Researcher: How does the starting minibinder sit on its target, an anti-sigma factor antagonist from Cyanophyceae?

Target: MIKVIELSGILDGTQVDAFHQQIGEALETGASVILVDLEKVTFMDSSGLGALASAHKKVRAAGKRLSFCSIGEQVKILFELTSMDQVFEVFPNREAFDQTVLSGAVS

Starting design: PRRLMERFVDRQERRVRRLPIDDPRTRRAFYDLIDEMRAFAASLADDDDDDDDDDESEIIAYSLYPFFDLKAAAQ

Here is the predicted structure of the unmutated complex.
């Protein structure tokens, strides 16, 4: 089962708890792959990045997969400055993610 | 670890200083991030003369990943 979480606006410390609740709920409902769609996120700071890292750790600890897509330039630079682009699986858009998942699901 | 991380942070600071950042919020976020990473680097073991680990992006990433995870947990 795939769960898509769409975030929007500013991802900073005020959004950490809400985001982690969405991740927990996706895992509780049996998601095996969680996609975080960042297309509508216009700004992120280091607290927002920490939220993504904690979610990534939590999802991996559950034996599941967390991916991101559609990052804007400000977010892309933030990932590169911290080398999280070497850790996080990031797709250019939702379609690219869907193609990877459909290829694995269709034998 | 400390020297490798400090070189990485210095490189990122130089990159940020060259960016044409018009938005003060973005500028502040990037410089705050640089400051946090530099403080983290200073907390690492002051070791080693060893090794020439060539600047491995994966080594840097897996050092910073736990740092950002712990930062979120402290919230």
């Amino acid at each position: 089962m795939i769960k898509v979480i769409e975030l929007s606006g500013i991802l900073d410390g005020t959004q950490v708890d809400a985001f982690h609740q969405q991740i927990g709920e996706a895992l509780e409902t049996g998601a095996s792959v969680i996609l975080v769609d960042l297309e509508k996120v216009t700004f992120m700071d280091s607290s927002g990045l920490g939220a993504l890292a904690s979610a990534h750790k939590k999802v991996r600890a559950a034996g599941k997969r967390l991916s991101f897509c559609s990052i804007g330039e400000q977010v892309k630079i933030l990932f590169e400055l911290t080398s999280m682009d070497q850790v996080f699986e990031v797709f250019p858009n939702r379609e690219a993610f869907d193609q990877t998942v459909l290829s694995g699901a269709v034998s | 670890p400390r020297r490798l991380m400090e070189r990485f942070v210095d490189r990122q600071e130089r990159r940020v200083r060259r960016l044409p950042i018009d938005d003060p919020r973005t500028r502040r976020a990037f410089y705050d991030l640089i400051d946090e990473m530099r403080a983290f680097a200073a907390s690492l073991a002051d070791d080693d003369d060893d090794d020439d680990d060539d600047d491995e992006s994966e080594i840097i990433a897996y050092s910073l990943y736990p740092f950002f995870d712990l930062k979120a947990a402290a919230q």

Modeller: Every complex here is a computed model, so the binding outcomes are predictions too, not measurements. The binder's first two helices cover the target helix bearing I77, L78, L81 and T82, with the second also reaching target F43 and S46. The third extends across target G50 to K57 and S83 to V87.

Researcher: What happens with I60V, Y65L and A73V in the third helix? I60 grazes target S83 and A73 grazes S54, while Y65 contacts A53, M84 and V87 and hydrogen-bonds to H56 and the K57 backbone.

Modeller: Predicted binding is about the same, so the start remains the working design, the base for the next mutations. Both valines stay peripheral. L65 loses target H56 and K57 but keeps A53, M84 and V87, suggesting that nonpolar contact matters more here than the hydrogen bonds.

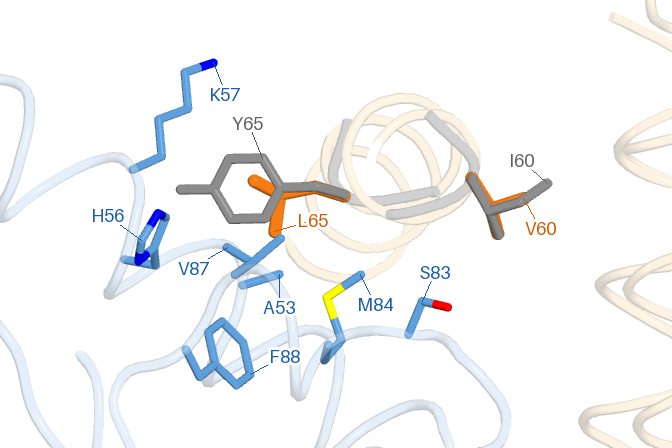
Y65L and I60V near target A53, H56, S83 and V87, with old side chains gray, new ones orange and target residues blue. The close-ups each come from a single predicted structure, whose polar contacts are dashed; the text goes by what most predictions agree on, which may be fewer bonds.

Researcher: And Q12V, D69E and K71S? Q12, in the first helix, rests on target L81. In the third, D69 hydrogen-bonds to target S54 and forms a salt bridge with K57, and K71 touches S46.

Modeller: Predicted binding is far weaker. V12 still meets target L81, but E69 only brushes S54 and S71 hardly reaches the target. Binder R15 also loses its salt bridge to target E80. The longer glutamate may fit aspartate's polar partners poorly, though no mutation is isolated.

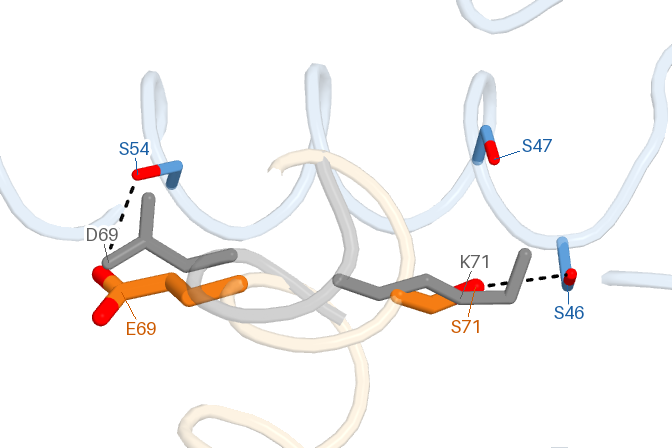
D69E and K71S near target S46, S47 and S54, with the old binder laid onto the new pose.

Researcher: What about Q12R, beside target L81, with F30Y? F30, in the second helix, lies against target Q74, I77, L78 and L81.

Modeller: The pair leaves predicted binding essentially unchanged. Both keep their contacts and add hydrogen bonds to the target backbone, R12 at E80 and Y30 at Q74. Binder Y65 loses some contacts, which might offset those gains.

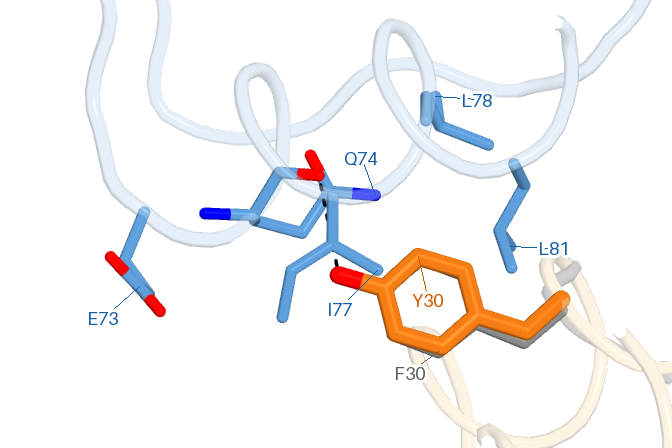
F30Y beside target Q74, I77, L78 and L81.

Researcher: How do L19Y, R25H and K71L fare? Loop residue L19 touches target I77, R25 in the second helix touches F43, and K71 touches S46.

Modeller: This variant has weaker predicted binding. All three contacts persist and Y19 hydrogen-bonds to target E73, but binder Y62 and Y65 lose contacts while F68 gains some. The third helix may be seated less well, although the contacts give no clear cause.

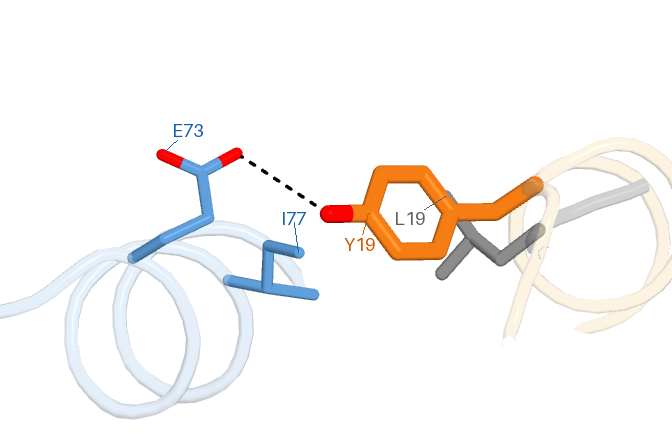
L19Y beside target E73 and I77.

Researcher: Suppose F30Y, on the patch around target L78, comes with L33V and S57R. Nearby L33 contacts target L78, L81 and T82, and S57 in the third helix contacts Q86.

Modeller: Predicted binding is stronger, and this becomes the working design. Y30 again bonds to the target's Q74 backbone, V33 meets S46, L78 and T82, and R57 only skims S83 and Q86. The smaller valine may help the tyrosine settle, but F30Y brings no gain alongside Q12R, so the credit stays with the combination.

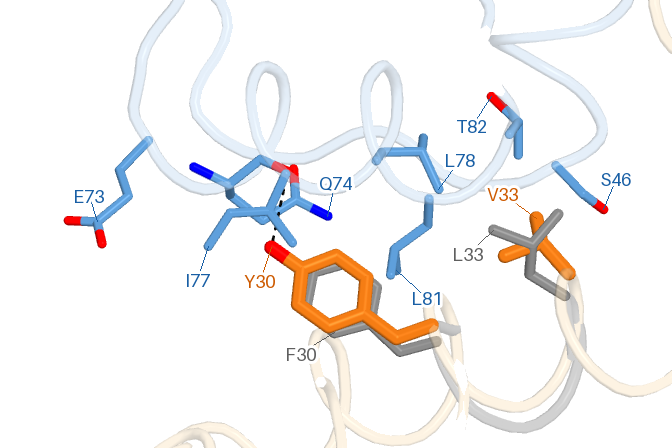
F30Y and L33V among target S46, Q74, L78, L81 and T82.

Researcher: From there, what do Q12K and Y30A do? Q12 touches target L81, and Y30 spans Q74, I77, L78 and L81.

Modeller: They make predicted binding much weaker. K12 adds a bond to the target's E80 backbone, but A30 scarcely reaches L78 and L81, and binder L19 and V33 lose contacts too. Removing the ring probably leaves a hollow in the middle of the interface.

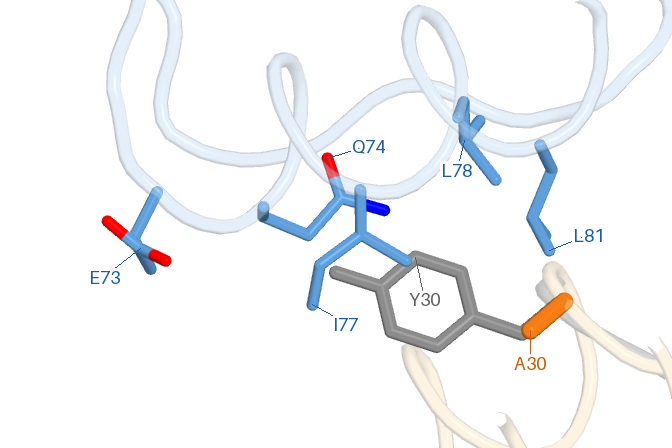
Y30A facing target Q74, I77, L78 and L81.

Researcher: And V33A with A61S? V33 meets target S46, L78 and T82, and A61 in the third helix now meets Q86.

Modeller: There is little change in predicted binding, although both new residues make only glancing contact. Close packing at these two positions seems dispensable.

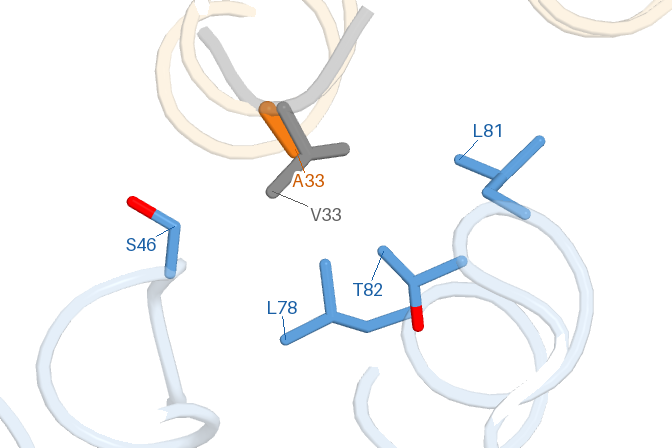
V33A near target S46, L78 and T82.

Researcher: What if A61S, next to target Q86, is paired with D50E? Binder D50 sits in a loop without lasting target contact.

Modeller: Predicted binding holds level. E50 keeps the charge and finds no steady partner, while S61 only brushes the surface around target Q86. Both are mild substitutions at positions that appear to contribute little.

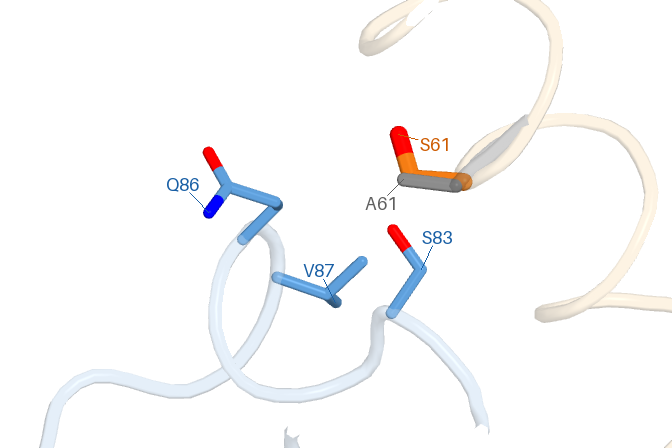
A61S near target S83, Q86 and V87.

Researcher: How about Q12L, V33L and A61S? Q12 lies on target L81, V33 on S46, L78 and T82, and A61 on Q86.

Modeller: The result is far weaker predicted binding. L12 keeps target L81, but L33 loses L78, S61 has no stable contact, and binder R15 loses its salt bridge. Since A61S is tolerated elsewhere, the leucines are likelier causes, perhaps by shifting the first two helices.

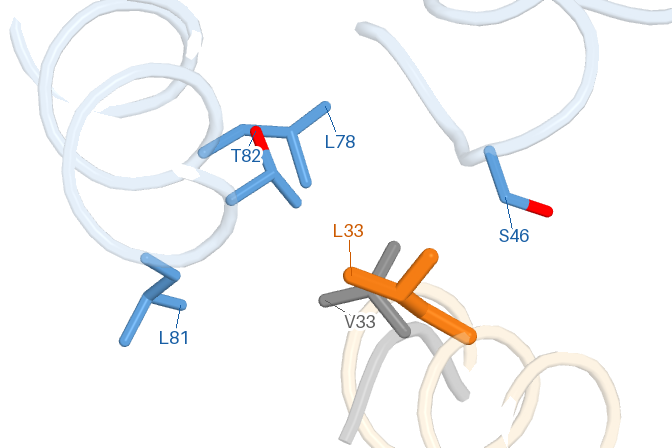
V33L among target S46, L78, L81 and T82.

Researcher: What comes of M5L and R57A? M5, in the first helix, has no regular partner on the target, and R57 skims target S83 and Q86.

Modeller: Predicted binding stays much as it is. A57 touches target Q86 and bonds to S83 through its own backbone, while L5 remains outside the interface. The arginine side chain therefore looks unnecessary.

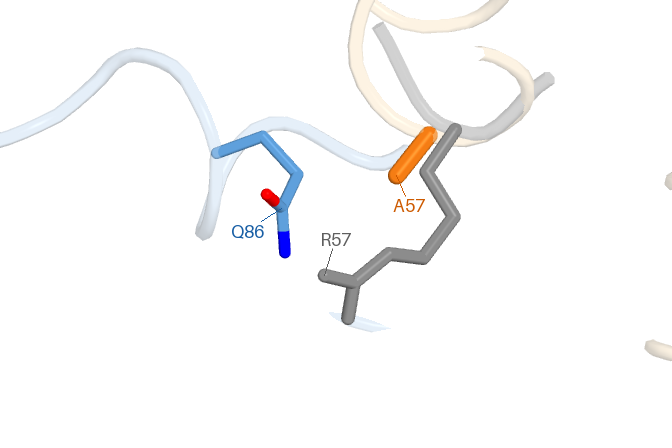
R57A beside target Q86.

Researcher: And Q12W with A72I? Q12 sits against target L81, and A72, late in the third helix, against G50.

Modeller: Predicted binding is far weaker, and the variant has no reliable placement from which to read contacts. Crowding by either larger side chain is plausible, but only a guess.

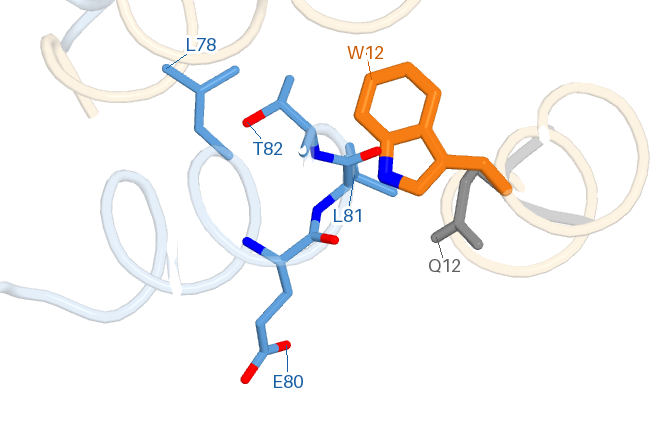
Q12W near target L78, E80, L81 and T82, with the variant laid onto the earlier design's pose.

Researcher: In the second helix, T26 touches target Q74, and A29 touches F43 and D45. What do T26D and A29R do?

Modeller: Together they give weaker predicted binding. D26 leaves target Q74 and merely grazes F43, while R29 keeps F43 but forms no salt bridge with D45. Binder R25, Y30 and V33 also lose contacts. New charges may be hard to accommodate beside this largely nonpolar patch.

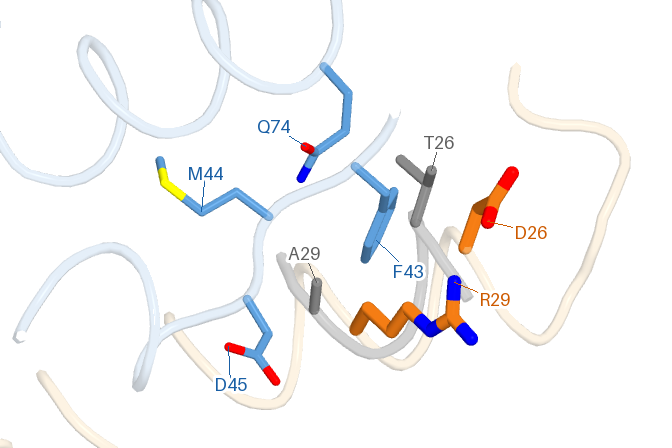
A29R and T26D near target F43, D45 and Q74.

Researcher: What about R25M and D69L? R25 leans on target F43, and D69 has its hydrogen bond to S54 and salt bridge to K57.

Modeller: Predicted binding hardly moves. M25 keeps target F43, and L69 lies against A53, S54 and K57. Nonpolar contact apparently substitutes for the polar bonds, whereas the earlier glutamate supplies little of either.

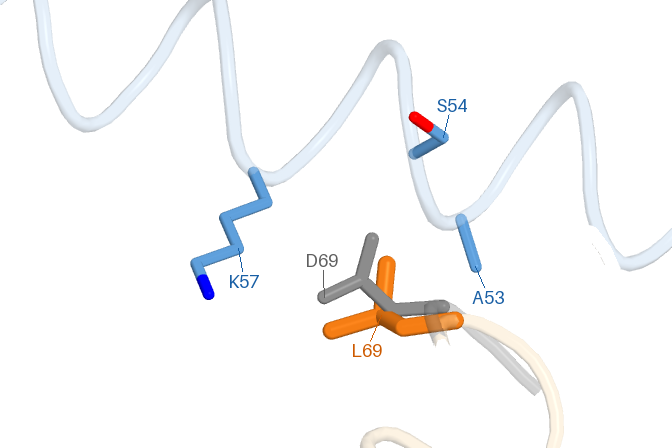
D69L beside target A53, S54 and K57.

Researcher: And I60V with P66Q, both in the third helix? I60 grazes target S83, and P66 makes no consistent target contact.

Modeller: Predicted binding comes out stronger, so both mutations join the working design. Neither position gains a contact, although binder Y65 now reaches target F88. Proline lacks the backbone NH that a helix uses for hydrogen bonding, so replacing it may regularize this helix. I60V also appears in an earlier neutral variant, but neither mutation is tested alone.

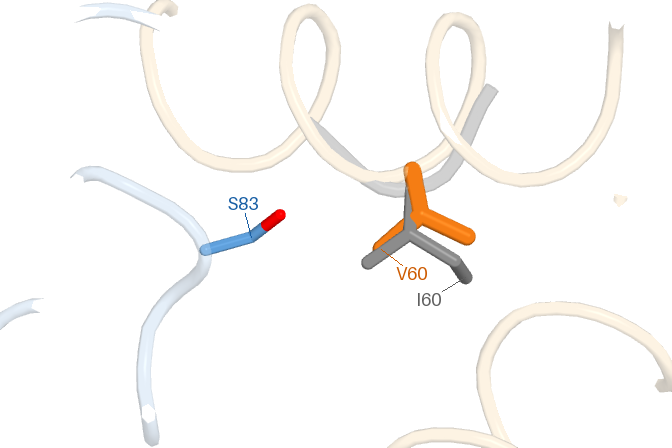
I60V beside target S83.

Researcher: What follows from A29L, M37I and A72L? A29 contacts target F43 and D45, M37 in the same helix contacts L81 and T82, and A72 contacts G50.

Modeller: Predicted binding is comparable to the working design's. L29 keeps its partners and L72 adds the target's V16 and A51, but I37 loses L81 and binder V33 loses its packing. The gains and losses may cancel.

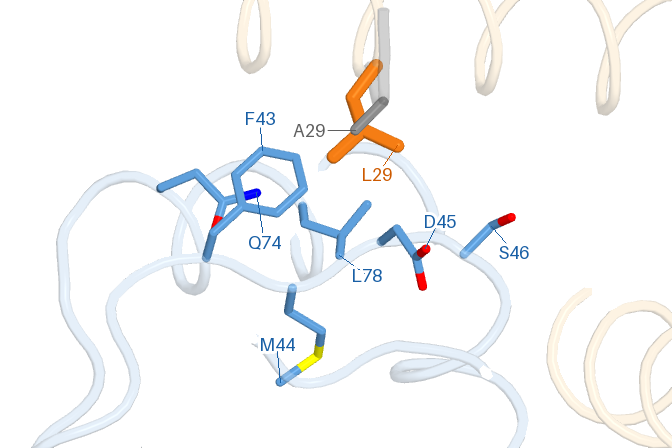
A29L near target F43, D45 and L78.

Researcher: How do Q12S, Y30L and V60A fare? Q12 touches target L81, Y30 covers Q74, I77, L78 and L81, and V60 grazes S83.

Modeller: Predicted binding becomes much weaker. S12 adds a bond to the target's L81 backbone and A60 stays peripheral, but L30 retains only I77 and loses the Q74 hydrogen bond. As with alanine, the likely problem is losing the ring's broad coverage, though both variants also change Q12.

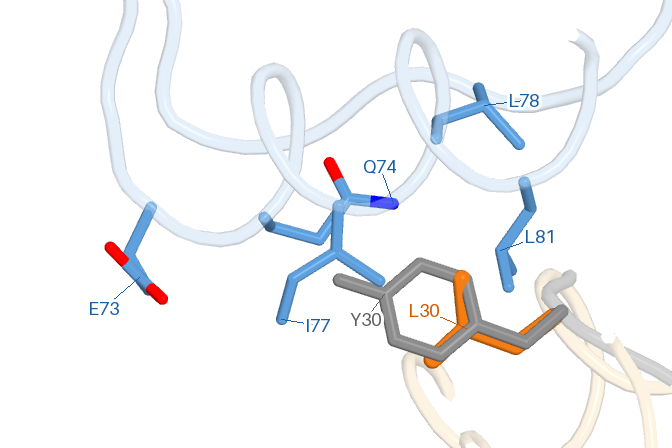
Y30L facing target Q74, I77, L78 and L81.

Researcher: Which design is best overall?

Modeller: The one carrying F30Y, L33V, S57R, I60V and P66Q, whose predicted binding is far stronger than the start's.

Final design: PRRLMERFVDRQERRVRRLPIDDPRTRRAYYDVIDEMRAFAASLADDDDDDDDDDEREIVAYSLYQFFDLKAAAQ

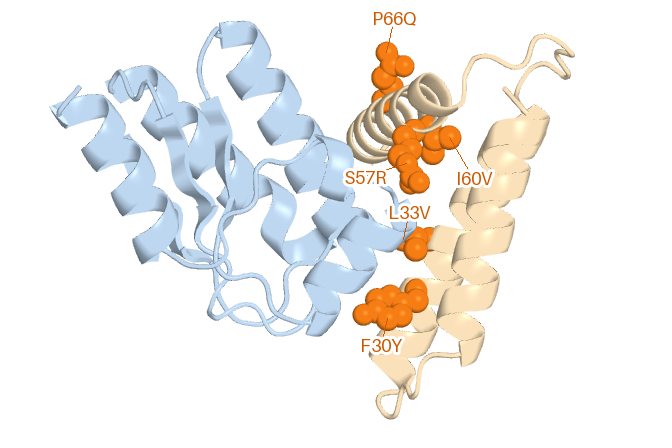
The final complex, with the target pale blue, the binder pale orange and side chains that differ from the start as orange spheres.

Researcher: So what does this target want from a binder?

Modeller: The predictions favor covering its nonpolar I77, L78 and L81 with an aromatic ring at binder position 30, where tyrosine also bonds to the Q74 backbone, beside a small valine or alanine at 33. Binder F8, V16, L19 and M37 surround that patch, while R15 pairs with target E80 and E36 bonds to S46.

On the third helix, they favor glutamine over proline at 66, in company with V60. Binder L64 and F68 cover target T82, position 65 takes tyrosine or leucine against A53, M84 and V87, and 69 takes aspartate or leucine against S54 and K57.

They argue against losing the ring at 30, charging 26 and 29 together, and the combinations containing E69 or Y19. Glutamine is the safest choice at 12: every large predicted loss includes its replacement, although always alongside other mutations, and arginine is tolerated. An extra hydrogen bond does not reliably improve predicted binding, especially when the surrounding packing suffers.